# Side-chain replacements in a minibinder against a peptidyl-prolyl isomerase

The site on this peptidyl-prolyl cis-trans isomerase from Myxococcia mixed oily side chains with charged groups and exposed backbone. A binder had to cover that surface while compensating the polar groups it cut off from water. All structures and outcomes here were computed, not measured.

Target sequence: MKIGPNSVVSLNYQLRLNDDNEIIDSSGDGSFTIMVGHGNIIPGLESQLLGLEGGASKDVTVQPKDGYGVRDKAKVIGMPRSQLPDDFVVEVGVPLELEDQKGHSFMVWVAGTEGDDVVLDGNHPLAGETLHFSVTIVTVRAASKEELAHGHVHGAGGHHH

Starting 70-residue binder: MLPIRIRRNERALASARRYMERHGGIGPRYVERIYRETKPPPYDAVIPVPEEAVPAVRRLLERLAEDAAQ

Folding the sequences together gives this model.
Amino acid sequence: MKIGPNSVVSLNYQLRLNDDNEIIDSSGDGSFTIMVGHGNIIPGLESQLLGLEGGASKDVTVQPKDGYGVRDKAKVIGMPRSQLPDDFVVEVGVPLELEDQKGHSFMVWVAGTEGDDVVLDGNHPLAGETLHFSVTIVTVRAASKEELAHGHVHGAGGHHH
Amino acid sequence: MLPIRIRRNERALASARRYMERHGGIGPRYVERIYRETKPPPYDAVIPVPEEAVPAVRRLLERLAEDAAQ
């Protein structure tokens, strides 16, 4: 079966950045399962899976605009370090959750310091990165009527949006 | 003043994992790598936004809310 809209695909992947051979993410011990056309993975990767069958392997390069976006400078701010608790951790990559006055939560990440400021970054951690995927398709099947009605994959390895 | 909640334990990891899953589905190992490399503290705390930073934080939250609506 070839991958198309509403295919349920189990795959293995490895992700590298900037032609670095270091693997920064992978499907791990089990396969990663998605339903095509439901926003389960970035569009720049999903589009490259179309027409593939089980057992196929493909190397995919995704530019920022088709991945996690270009970096948006409006999502980067500084906060005075001196007005934060002494035990506030200032290490690159530290996740913080900001809560607005209505109770909505947003993820930001510590990006380091600039002068006396702690730099907070609301961009996706992989925004602006060129993504190098190695993908192997394990299985391809049609979504069941239940899966389509509920909008998510059923069973082991399911990814729900 | 807007509250800032800092989560650097299992809750922070779970929140970051959910975020990554909602935004392109790329897997939990990237989140776990960030967690491991940052050596998070054992506590969760609410930190008030410094008064000087309130306008900037408000603009950031507005920008993030706009992205979430798309």
């Amino acid at each position: 079966m070839k991958i198309g809209p509403n295919s349920v695909v189990s795959l293995n992947y490895q992700l590298r950045l900037n032609d670095d051979n270091e693997i920064i993410d992978s499907s791990g011990d089990g396969s990663f399962t998605i339903m095509v056309g439901h926003g389960n993975i970035i569009p720049g990767l999903e589009s490259q899976l179309l027409g593939l069958e089980g057992g196929a392997s493909k190397d995919v390069t995704v530019q920022p605009k088709d991945g996690y976006g270009v970096r948006d400078k409006a999502k980067v701010i500084g906060m005075p370090r001196s007005q934060l608790p002494d035990d506030f951790v200032v290490e690159v990559g530290v996740p913080l959750e900001l809560e607005d006055q209505k109770g909505h939560s947003f993820m930001v990440w510590v990006a380091g310091t600039e002068g006396d400021d702690v730099v907070l970054d609301g961009n996706h951690p992989l925004a602006g990165e060129t993504l190098h995927f190695s993908v192997t398709i394990v299985t391809v099947r049609a979504a069941s009527k239940e899966e389509l009605a509920h909008g998510h994959v059923h069973g082991a390895g399911g990814h729900h949006h | 003043m807007l509250p800032i909640r800092i989560r650097r334990n299992e809750r922070a990891l779970a929140s970051a994992r959910r975020y990554m899953e909602r935004h392109g589905g790329i897997g939990p190992r990237y989140v776990e790598r960030i967690y491991r490399e940052t050596k998070p503290p054992p506590y969760d705390a609410v930190i008030p936004v410094p008064e000087e930073a309130v306008p900037a934080v408000r603009r950031l939250l507005e920008r993030l809310a706009e992205d979430a609506a798309q």

## I4N and G27S

Binder I4, in the first strand, lay against the target's M79 and L98, while the backbone of loop residue G27 hydrogen-bonded to target D25. Under I4N and G27S, predicted affinity fell sharply. The variant could not be placed reliably. Asparagine may have suited the oily patch poorly, or the loop may have needed glycine's flexibility.

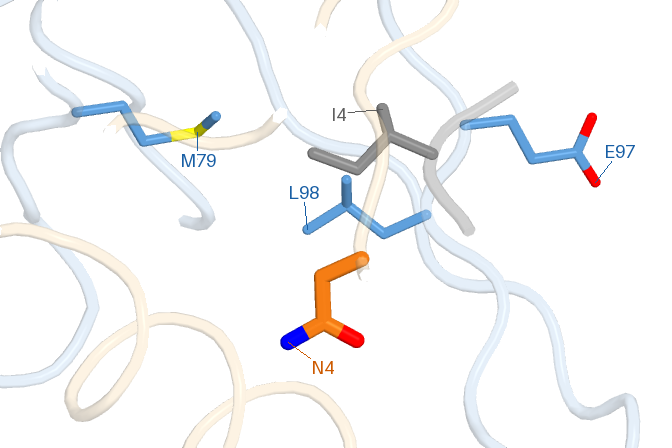
I4N on the earlier pose, near target M79, E97 and L98, with the old side chain gray, the new orange and target residues blue. Here and below, any dashes link polar atoms that lie close in one sampled model; the text counts only contacts that most of the models share.

## I4V and E52I

Binder I4 touched the target's M79 and L98, and E52, in the third helix, touched its P80. The predicted verdict on these replacements was reduced binding. I52 still met P80, but V4 only grazed target E99, and binder R5 lost its backbone bond to target E97. The shorter valine probably anchored the strand less well.

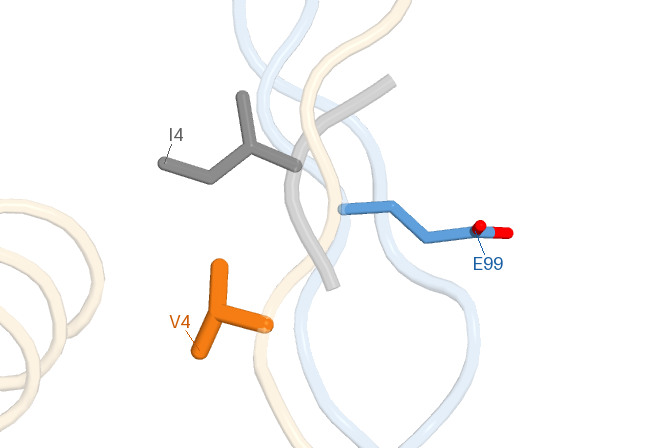
I4V near target E99, with the old binder overlaid on the new pose.

## E21D and A56G

Binder E21, in the first helix, had no lasting partner; A56, in the third, rested on target I77. Between this variant and the best design so far, the predicted better binder was the existing design. G56 scarcely reached I77, and the binder repositioned. Glycine may have cost both a methyl contact and helix stability.

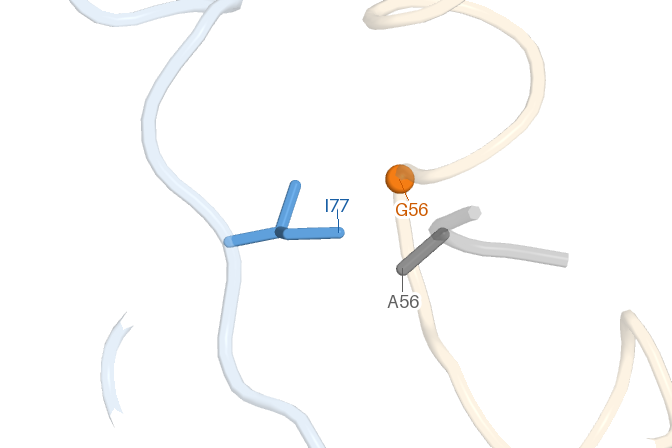
A56G beside target I77.

## R8V and Y30G

Binder strand residue R8 made no persistent contact, whereas Y30, in the second helix, covered the target's I24, P125 and L126. Once both were replaced, the modelled interaction was severely undermined. Neither new residue engaged the target, and the binder moved. Losing the broad aromatic ring was the likelier cause.

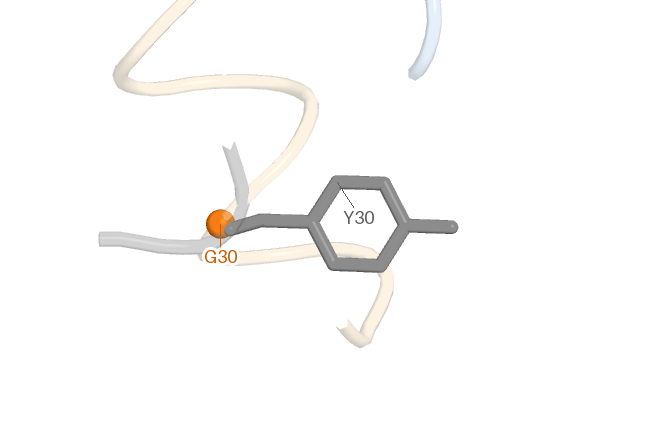
Y30G, with the old binder overlaid on the new pose and no target residue close enough to draw.

## L61A and R63Q

In the binder's third helix, L61 touched target L98, D100 and F106, while R63 lay along target K75 and formed a salt bridge with D72. Under these replacements, computed affinity dropped steeply. A61 kept only F106, and neutral Q63 only K75. Lost nonpolar bulk, lost charge pairing or both could have been responsible.

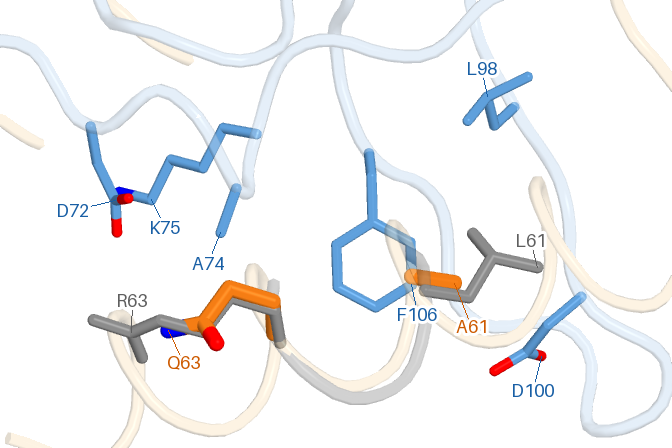
L61A and R63Q among target D72, A74, K75, L98, D100 and F106.

## Y19F and I26E

Binder Y19, in the first helix, contacted the target's M107, W109 and H124; loop residue I26 sat against its Y13 and F133. The verdict was greatly reduced predicted binding, with no dependable placement. Phenylalanine removed only a hydroxyl, so suspicion fell mainly on the carboxylate introduced into an aromatic pocket.

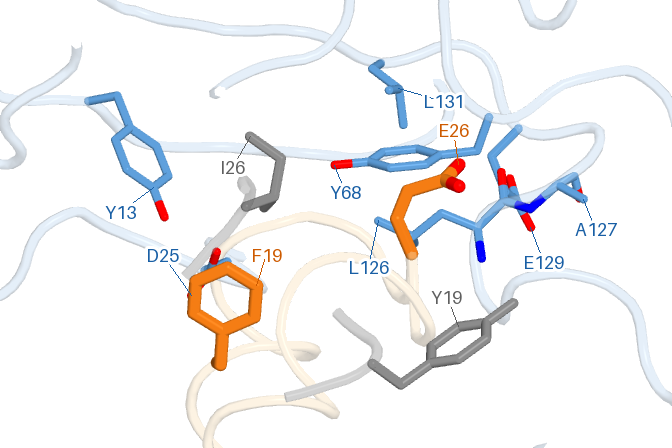
I26E and Y19F on the earlier pose, with target Y13, D25, Y68, L126, A127, E129 and L131.

## I6E and I47K

Binder I6 touched target F88 and L96, and I47, in the second strand, touched target P85 and F88. Against this variant, the best design so far was predicted to bind far better. No trustworthy complex emerged, plausibly because two charges now faced a surface unable to replace their water.

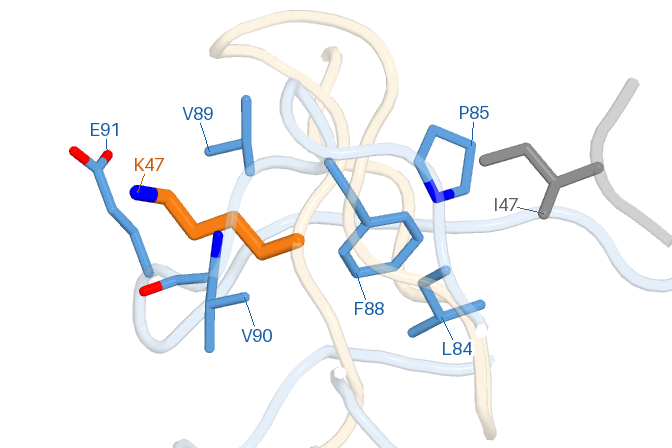
I47K on the earlier pose, with target L84, P85, F88, V89, V90 and E91.

## I6E and I47F

The same two binder isoleucines flanking target F88 were replaced, this time with an aromatic residue at 47. With both changes made, the predicted interaction was badly weakened, and the placement was again uncertain. Keeping position 47 nonpolar brought no rescue, which implicated the shared I6E without clearing phenylalanine.

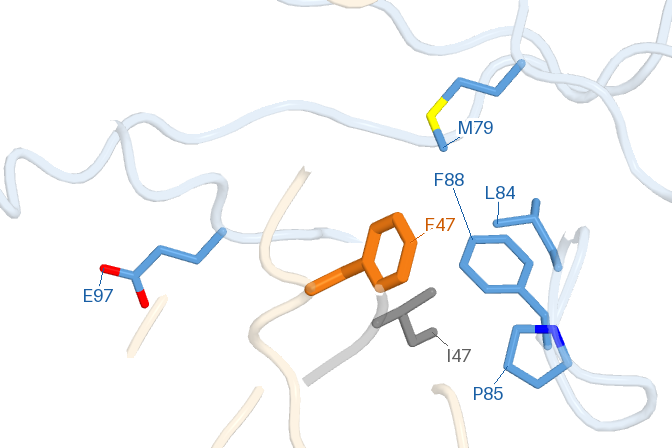
I47F on the earlier pose, with target M79, L84, P85, F88 and E97.

## L2Q and S15T

Near the binder's N-terminus, L2 lay against target D100 and Q101; S15, in the first helix, brushed target E97 and M107. Under these replacements, predicted affinity declined. T15 settled against M107, but Q2 hardly reached Q101, and binder I4 left target M79 and L98. The first strand may have slipped.

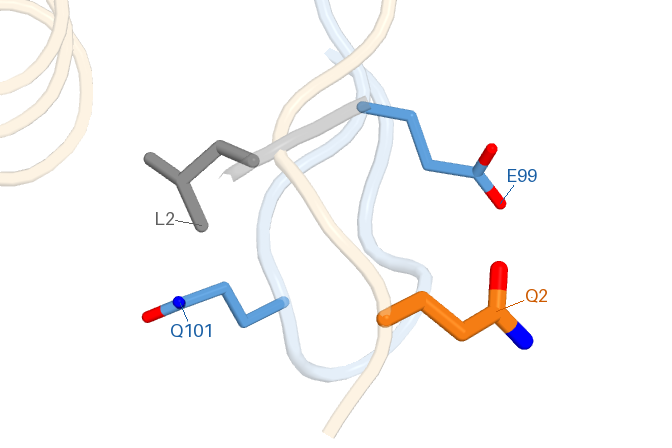
L2Q near target E99 and Q101, with the old binder overlaid on the new pose.

## I6A and E21N

Binder I6 contacted target F88 and L96, while E21 had no regular partner. The computed verdict was weaker binding. Neither new residue held a contact. Alanine was probably too short to reach the patch, and the milder loss than in either I6E variant suggested that a gap cost less than a charge.

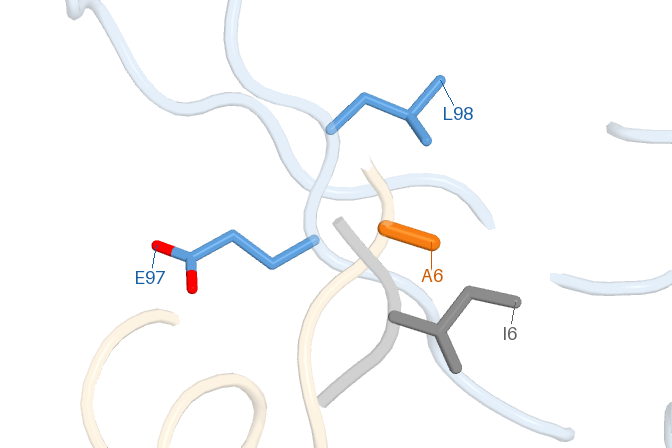
I6A near target E97 and L98, with the old binder overlaid on the new pose.

## L2Y and M20V

Binder L2 touched target D100 and Q101, and M20, in the first helix, reached target H124 and P125. Of the two designs, the best so far was the predicted stronger binder by a wide margin. Y2 retained only Q101, and V20 just skimmed H124. Valine lacked methionine's reach and favors helices less, which may have contributed.

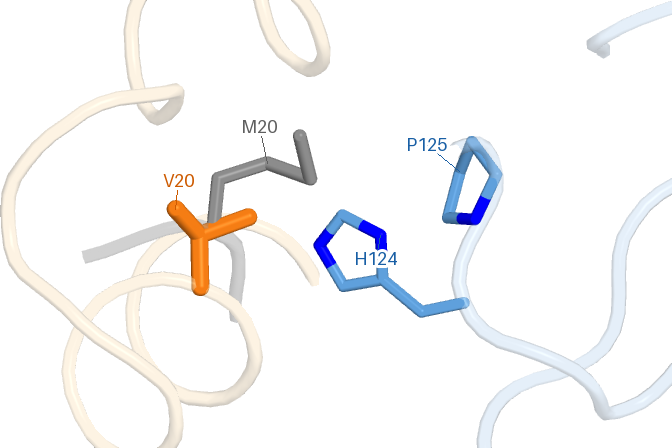
M20V beside target H124 and P125.

## L2I and E37L

Binder L2 adjoined target D100 and Q101; E37, in the second helix, had no consistent contact. Once they were replaced, the modelled interaction deteriorated greatly, leaving no credible bound arrangement. The contacts did not explain so large an effect.

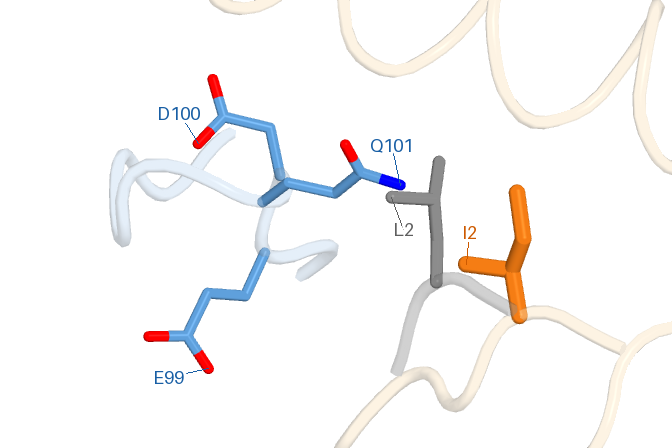
L2I on the earlier pose, near target E99, D100 and Q101.

## I26Y and R63K

Binder I26 nestled against target Y13 and F133, and R63 paired with target D72 beside K75. Under these replacements, predicted affinity fell a long way, and the binder's position was unresolved. Lysine kept the charge, though with less reach. Tyrosine may have crowded the pocket and, like glutamate earlier, brought a polar group into it.

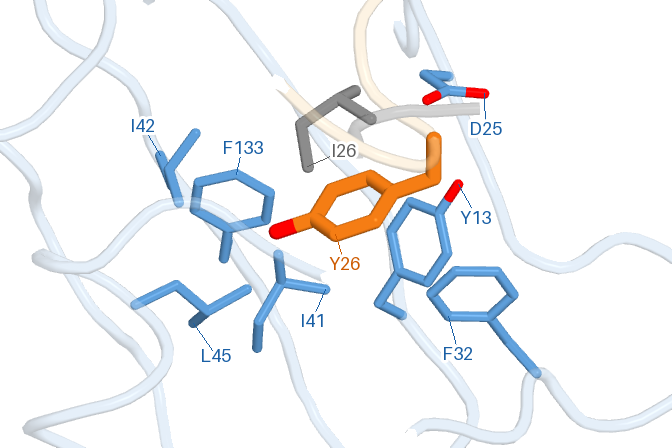
I26Y among target Y13, D25, F32, I41, I42, L45 and F133.

## P3L and A53R

Binder P3, in the first strand, brushed target E99, and A53, in the third helix, touched target M79. The predicted verdict was improved binding.

L3 lay against E99 and formed a backbone hydrogen bond with it, plausibly because leucine supplies the amide hydrogen that proline lacks. R53 reached along target P80, hydrogen-bonded to the backbone of G78 and formed a salt bridge with D117. Either replacement could have driven the gain. Both were carried forward as the best design so far.

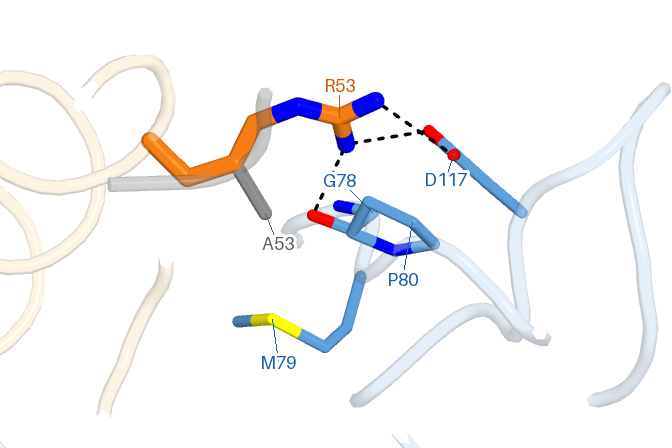
A53R with target G78, M79, P80 and D117.

## S15E and Y43K

In the updated binder, S15 hydrogen-bonded to target E97. Y43, in the second strand, lay against target P85 and D87 and hydrogen-bonded to D87 and the F88 backbone. Between this variant and the best design so far, predictions strongly favored the latter. E15 put a negative charge beside E97, K43 found no lasting partner, and the binder moved. Repulsion and lost packing probably both mattered.

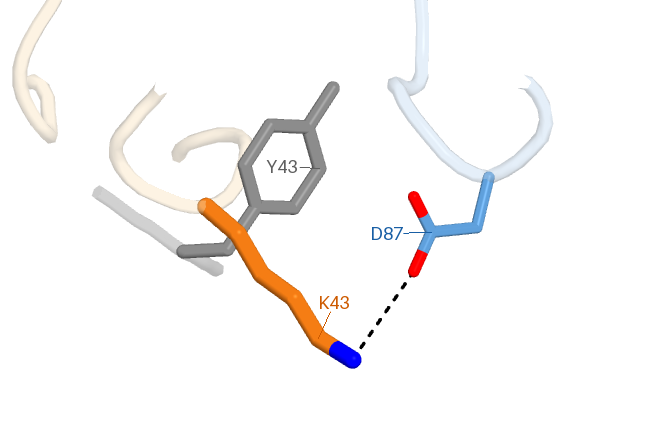
Y43K near target D87, with the old binder overlaid on the new pose.

## P28I and Y43I

Binder P28, in the second helix, grazed target Y13 and D25, while Y43 made its contacts with target P85, D87 and F88. Once both became isoleucine, the predicted interaction was strengthened, and both were kept.

I28 only brushed D25, whereas I43 lay against P85 and F88. Taken with Y43K, this suggested that nonpolar coverage mattered more here than tyrosine's hydrogen bonds, although neither replacement was tested alone. The first strand also readjusted, with binder R5 taking over from L3 the backbone bond to target E99.

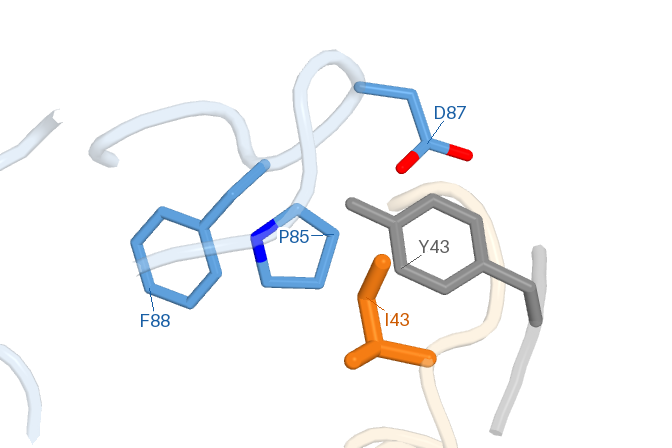
Y43I with target P85, D87 and F88, with the old binder overlaid on the new pose.

## What the target wanted from a binder

The best design overall carried P3L, P28I, Y43I and A53R. It had a confidently modelled interface and was predicted to bind far better than the start.

Final sequence: MLLIRIRRNERALASARRYMERHGGIGIRYVERIYRETKPPPIDAVIPVPEERVPAVRRLLERLAEDAAQ

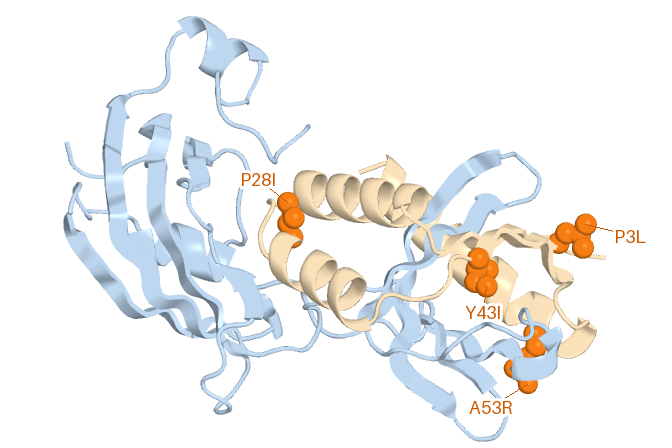
The final complex, with the target pale blue, the binder pale orange and the changed side chains as orange spheres.

Because replacements came in pairs, each positional preference remained an inference. The predictions favored nonpolar bulk across the interface: binder I26 against target Y13 and F133, Y30 over I24 and L126, and M20 on H124 and P125. They also favored binder I43 on target P85 and F88, L61 on F106, and isoleucines at 4 and 6, although I4 made no notable contact in the final model.

Among polar interactions, they favored a first strand able to pair with the backbone of target E97 and E99, binder arginines at 53 and 63 facing target D117 and D72, and a small hydrogen-bonding residue at 15. They disfavored charges at binder positions 6, 26 and 43, an acid beside target E97, a bulky ring at 26, and shrinking the side chains that covered the target's oily patches.